User: What surface does this 89-residue minibinder cover on its target, a bacterial Gfo/Idh/MocA-like oxidoreductase N-terminal domain-containing protein?

Target: MAGTLNWGILGTGRIAGTFARGLAASRSGRLVAVGSRTGEGAERFGEAFGVPRRHASYDALLADDGVEAVYIATPHPAHAEWAIKAAEAGKHVLCEKPLTLNHAEAMVVV

Starting binder: SIEEIEEKIAITLINFRADKMEILVRYKKDPEFMKLVEKFDKKFDKAYKKFEKKGETEKSLKKYYKKADKLVKKFEKEFDDIEEKKAKQ

A model of the two together, with the target as the first chain:
Amino acid sequence: MAGTLNWGILGTGRIAGTFARGLAASRSGRLVAVGSRTGEGAERFGEAFGVPRRHASYDALLADDGVEAVYIATPHPAHAEWAIKAAEAGKHVLCEKPLTLNHAEAMVVV
Amino acid sequence: SIEEIEEKIAITLINFRADKMEILVRYKKDPEFMKLVEKFDKKFDKAYKKFEKKGETEKSLKKYYKKADKLVKKFEKEFDDIEEKKAKQ
């Protein structure tokens, strides 16, 4: 039975909320951390979705050793930068187009 | 509404992506699991292309959601079947 991969979300916008709801509906992952540009943003998101670890920066999220995979939920122009940084921090990366009906995605397994 | 159906589709695709990530992380050396991923990537691509040809309407979105939901459920069942088979070996 799947469901043991520990996920972090990098960003706290609308797309991040959709991913959190999708992961909660899935059997294959657990949302353990979120990172926002601000502590206030991370705390609001964490309260809304029951996220235990709430980081005040994206870099702090990537430094979290309890996070195995990261969903890049930043605005699209920042996807490549943060996907690279996440991979360099040893995280598996899911980076996808903003809310699209196509299953196509960018995955990096480290 | 259209927005509600689109949200359900997004959640379904996230389910499939999360399941794929776990396989890629934990089972990447097992050709049977990797063939399962390839099989369902193709099935999802086919379902999307049928939807794309019809254009985005409430009717086509409902059909696409129904198909995507069925595919994720079948993917997870086939995953479980492979796990059960290997547990008996």

Model: It covers the target helix around Thr18 to Ala25, the loop after it, a strand surface including Leu5, Trp7, His92 and Leu94, and the loop around Leu101 and His103. Binder helix 1 makes most of the contacts, supported by helices 2 and 3. All structures and binding outcomes here are computed, not measured. Each mutant is compared with the reference, the best design so far.

User: What does p.Glu22Asp do in binder helix 1?

Model: It is predicted to be harmless, and the reference stays. The shorter acid still touches target Ser28 but loses the hydrogen bond to the target's Gly3 backbone. Binder Arg26 also loses its salt bridge to target Glu68, suggesting neither link is essential.

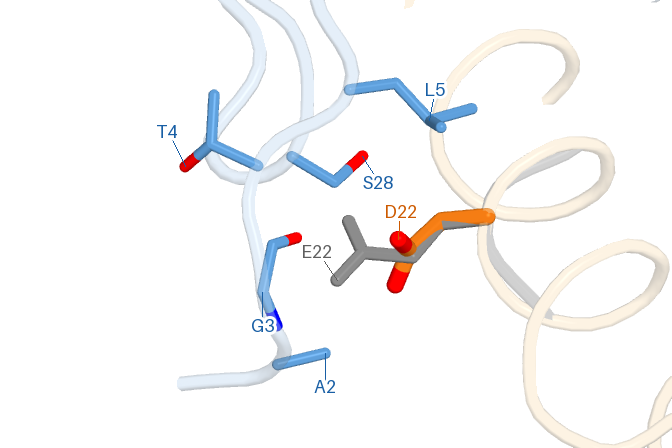
The p.Glu22Asp site, with the old side chain gray, the new one orange, and target residues including Gly3 and Ser28 blue. Throughout, dashed lines are the polar contacts of just the one model drawn; the text counts only contacts that most of the models share.

User: And p.Arg26Ile, a turn further along?

Model: Predicted binding is about the same, so it is not kept. Isoleucine trades the salt bridge to target Glu68 for contact with target Gly3.

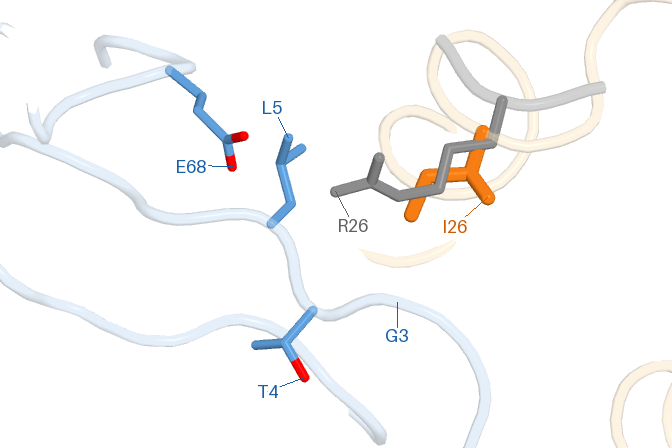
The p.Arg26Ile change beside target Gly3 and Glu68.

User: What about p.Glu56Met, in a binder loop?

Model: This is predicted to be neutral and is set aside. Either side chain only grazes target Leu101.

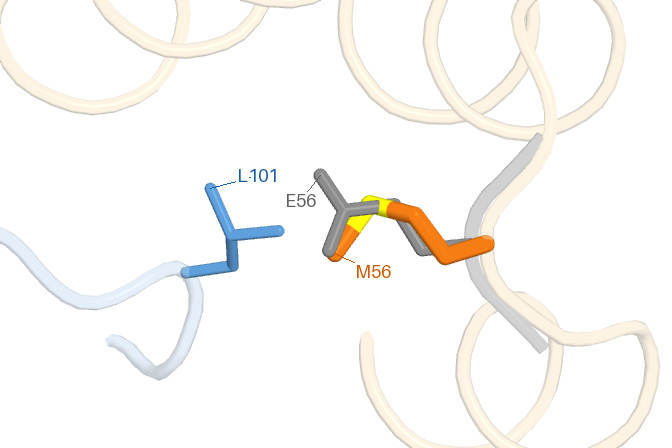
The p.Glu56Met change with target Leu101.

User: How does p.Asn15Phe in helix 1 fare with p.Asp80Trp in helix 3?

Model: The mutant is a poorer predicted binder and is dropped. Phe15 keeps contact with target Ser26 and adds Ala25, while Trp80 rests against target Arg27 without aspartate's salt bridge. Losing that charge pair may be the cost, but the changes are not separated.

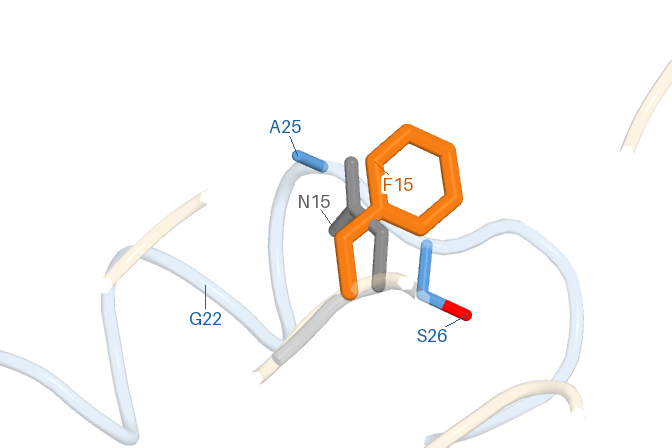
The p.Asn15Phe change near target Ala25 and Ser26.

User: What happens with p.Arg17Lys in helix 1?

Model: It is predicted to improve binding and enters the reference. Lysine retains the salt bridges to target Glu96 and Glu105, while giving up contact with target Leu94 and hydrogen bonds to the target backbone at Asn102 and His103. A slimmer cation may fit more easily, though the contacts alone do not explain the gain.

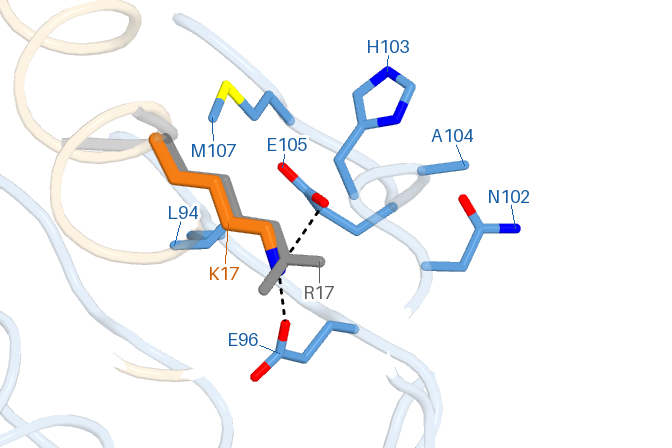
The p.Arg17Lys change among target Glu96, His103 and Glu105.

User: And p.Leu13Val in the same helix?

Model: It is predicted to be harmless, but is not adopted. The shorter valine keeps target His103 and no longer reaches target Leu101, which other binder residues may cover well enough.

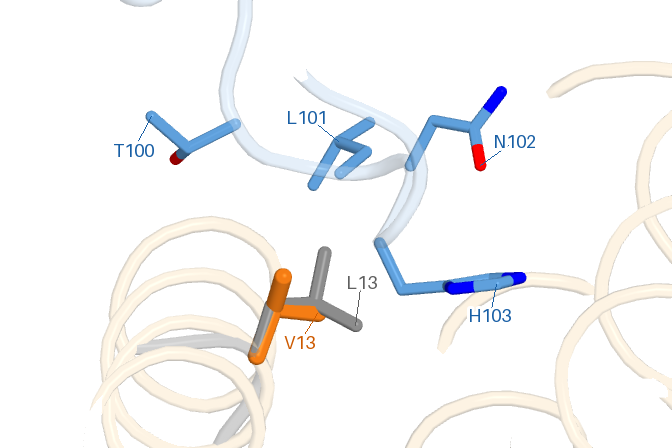
The p.Leu13Val change beside target Leu101 and His103.

User: What does p.Asp41Ile do in helix 2?

Model: Expected binding is similar, so the reference holds. Packing against target His103 replaces a backbone hydrogen bond to it. Elsewhere, binder Asn15 gains contact with target Ala25 while binder Lys17 loses its salt bridge to target Glu105, so gains and losses may cancel.

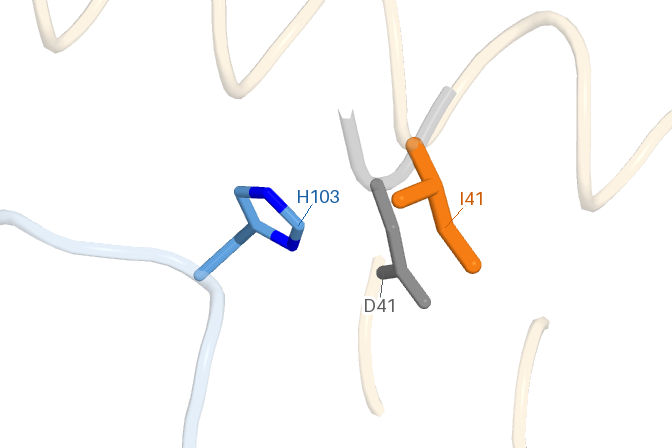
The p.Asp41Ile change with target His103.

User: How about p.Asn15Val in helix 1?

Model: This mutant is expected to be a much stronger binder and becomes the reference. Valine gives up a hydrogen bond to the target's Ser26 backbone and lies against target Ala25 as well as Ser26. Binder Lys20 also gains a salt bridge to target Glu105. A compact nonpolar group probably suits this spot. Phenylalanine reaches the same residues, but its bulk or its partner change may mask any benefit.

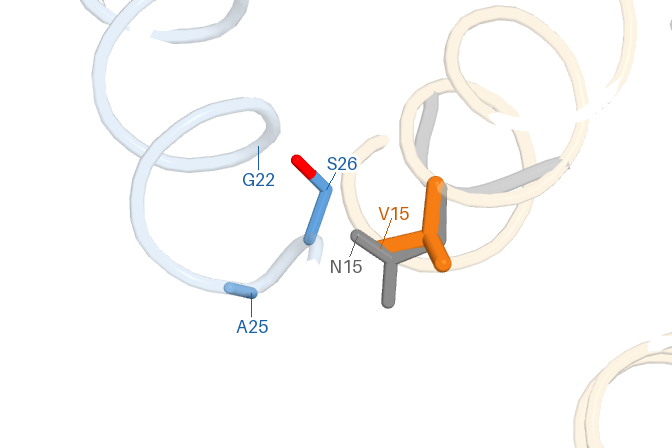
The p.Asn15Val change near target Ala25 and Ser26.

User: What about p.Tyr27Phe in a loop, with p.Glu83Pro in helix 3?

Model: Together they are predicted to destabilize the complex, and neither is kept. Binder Tyr27 brushes target Met1 and binder Glu83 rests against it, whereas neither replacement holds a lasting contact. Proline may also disturb the helix, though its share is not isolated.

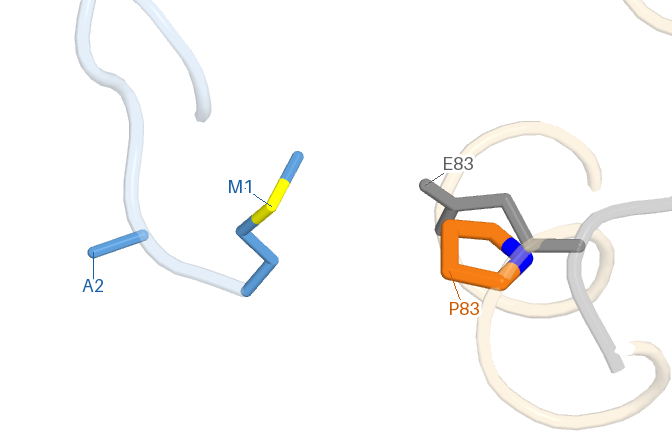
The p.Glu83Pro change beside target Met1 and Ala2.

User: And the loop change p.Lys28Arg?

Model: It is predicted to be neutral and is left out. Lysine has no persistent target contact, and arginine only skims target Val109 and Val110.

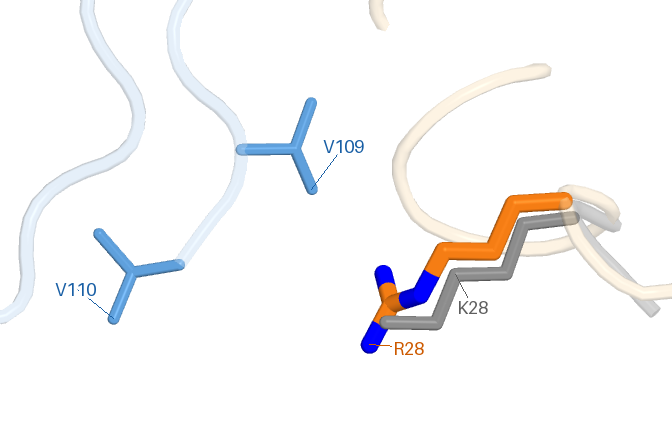
The p.Lys28Arg change with target Val109 and Val110.

User: What does p.Asp80Glu do in helix 3?

Model: It is predicted to impair binding, so aspartate stays. The longer acid loses the salt bridge to target Arg27, which pairs with binder Glu83 instead. Since the charge is unchanged, its placement seems to matter, consistent with the tryptophan mutant.

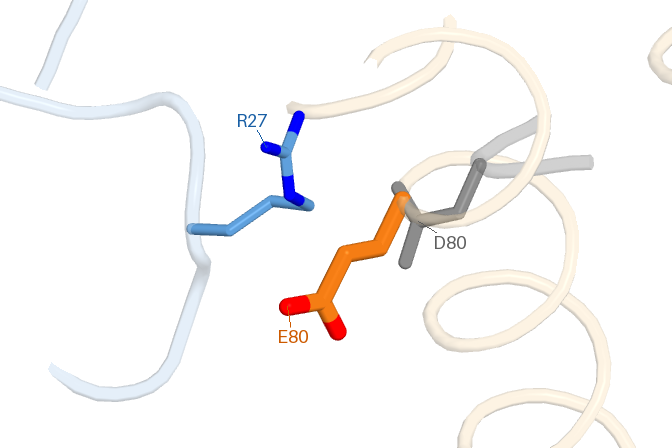
The p.Asp80Glu change beside target Arg27.

User: How do p.Ile11Phe and p.Glu22Asn fare together in helix 1?

Model: The pair is predicted to be harmful and is discarded. Phe11 adds target Ala25 to its contacts with target Arg21 and Gly22. Asn22 keeps the hydrogen bond to target Gly3, but loses the one to target Ser28 and the contact with target Ala2. The salt bridge from binder Lys20 to target Glu105 also goes. Either change could be responsible.

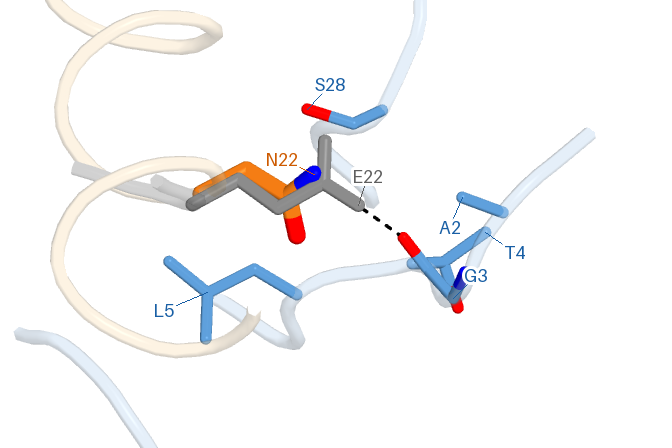
The p.Glu22Asn change near target Ala2, Gly3 and Ser28.

User: What about p.Glu22Tyr in helix 1 with p.Phe79Ile in helix 3?

Model: This is a better predicted binder, and both changes join the reference. Tyr22 lies against target Met1, Gly3, Thr4 and Ser28 and hydrogen bonds to the target backbone at Ala2 and Gly3. Binder position 79 shifts from target Ala2 to Met1. The tyrosine ring may cover the target's N-terminus better than glutamate does, but the credit belongs to the pair.

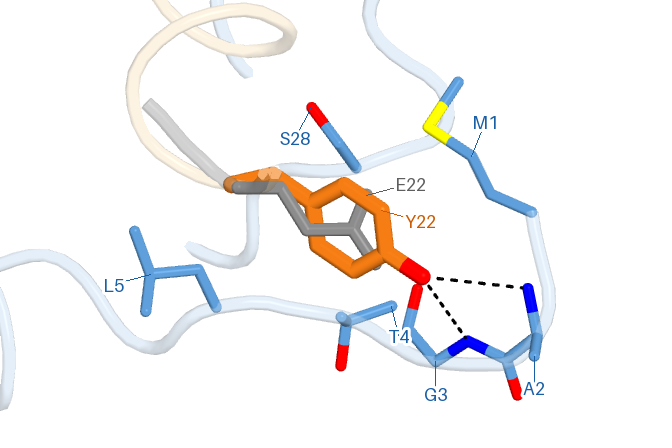
The p.Glu22Tyr change among target Met1 to Leu5 and Ser28.

User: And p.Val25Phe in helix 1?

Model: Predicted binding hardly moves, so valine stays. The ring keeps target Leu5 and His92 and reaches Glu68, but binder Arg26 loses its links to target Thr4 and Glu68, perhaps offsetting the extra packing.

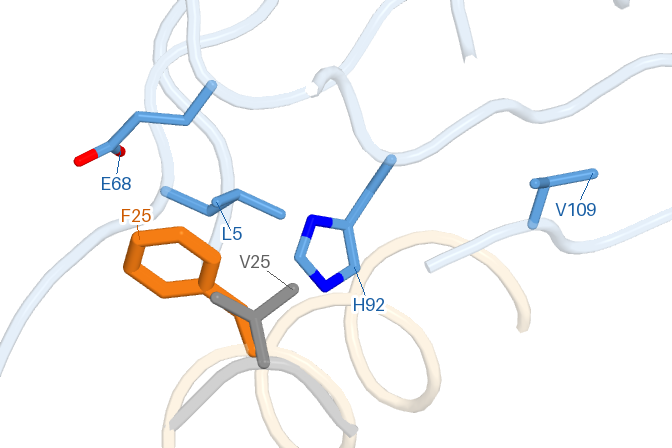
The p.Val25Phe change beside target Leu5, Glu68 and His92.

User: What does p.Ile79Thr do in helix 3?

Model: It is predicted to be harmless, and the reference stands. Threonine touches target Met1 as isoleucine does, so a fully nonpolar side chain seems unnecessary here.

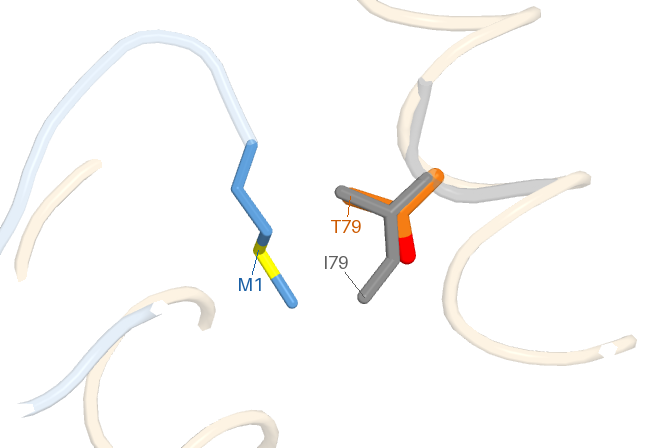
The p.Ile79Thr change with target Met1.

User: How about p.Ile14Met in helix 1?

Model: The mutant is expected to bind about as well and is not retained. Methionine keeps target Thr18 and Phe19 and exchanges target Gly22 and Pro98 for Ile15, apparently an even trade in packing.

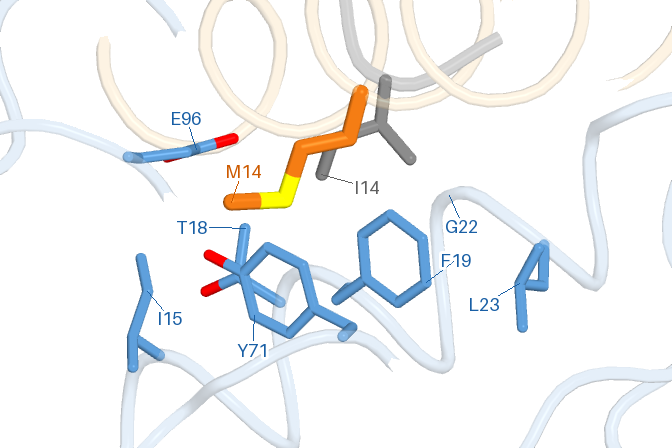
The p.Ile14Met change near target Ile15, Thr18 and Phe19.

User: And p.Ala18Val with p.Arg26His, both in helix 1?

Model: They are predicted to be neutral together, so neither is carried forward. Val18 reaches the hydrophobic target residues Trp7, Phe19 and Leu23 but loses alanine's backbone hydrogen bond to target Ser28. His26 keeps the bond to the target's Thr4 backbone without the salt bridge to target Glu68.

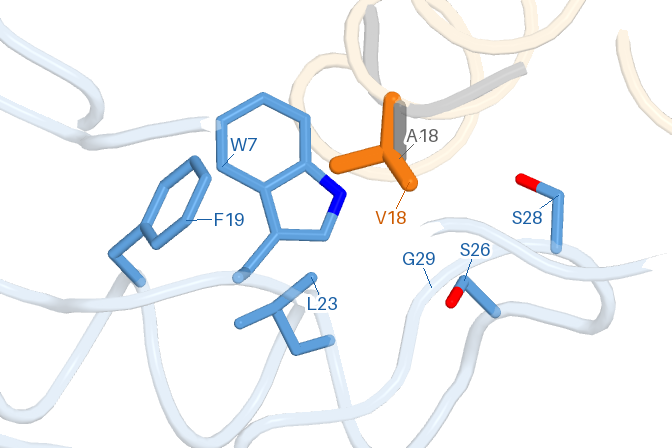
The p.Ala18Val change among target Trp7, Phe19 and Leu23.

User: What does p.Arg26His do alone?

Model: It is predicted to be harmless, leaving the reference unchanged. Again the hydrogen bond to target Thr4 survives and the salt bridge to target Glu68 goes. That bridge appears dispensable, and by comparison the extra packing of binder Val18 seems to add little.

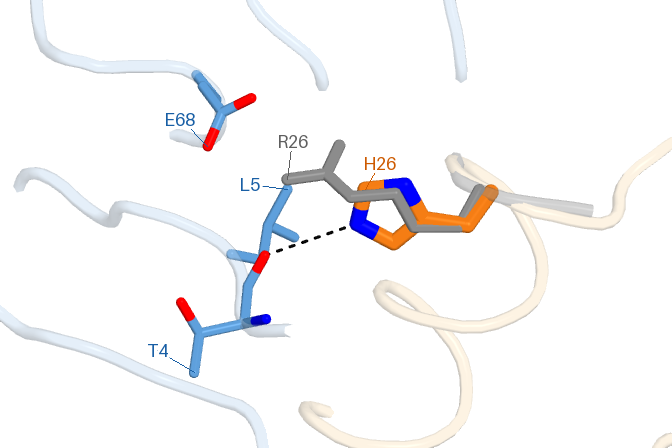
The p.Arg26His change beside target Thr4 and Glu68.

User: Which design is best overall, and what does this target want?

Model: The best carries p.Asn15Val, p.Arg17Lys, p.Glu22Tyr and p.Phe79Ile. It is a far better predicted binder than the start, with a confidently modelled interface.

Final binder: SIEEIEEKIAITLIVFKADKMYILVRYKKDPEFMKLVEKFDKKFDKAYKKFEKKGETEKSLKKYYKKADKLVKKFEKEIDDIEEKKAKQ

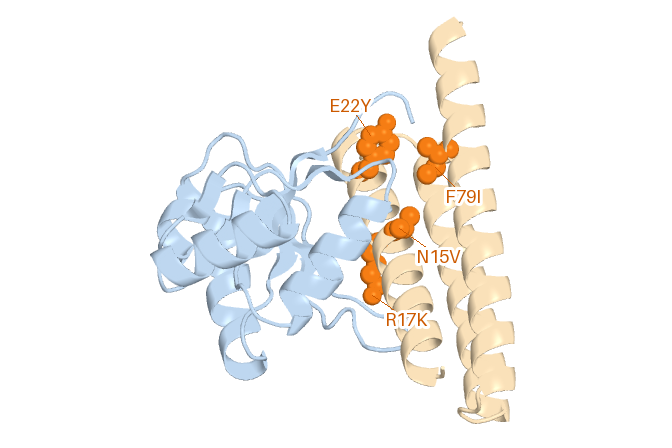
The final complex, with the target pale blue, the binder pale orange and side chains that differ from the start as orange spheres.

The predictions favor a compact nonpolar residue at binder position 15 against target Ala25 and Ser26, lysine at 17 near target Glu96 and Glu105, and aspartate at 80 facing target Arg27. They also favor binder Tyr22 together with Ile79 along the target's N-terminus.

The modelled interface further rests on nonpolar and aromatic side chains that are never varied: binder Met21 on the target's strands, and binder Ile9, Tyr48, Phe51 and Tyr64 around target Leu101. Binder positions 13, 14 and 25 tolerate the nonpolar alternatives tried, and 26 needs no salt bridge.

The predictions disfavor lengthening the acid at binder position 80, as well as the binder pairs Phe15 with Trp80, Phe27 with Pro83, and Phe11 with Asn22. Extra contact alone does not reliably improve predicted binding.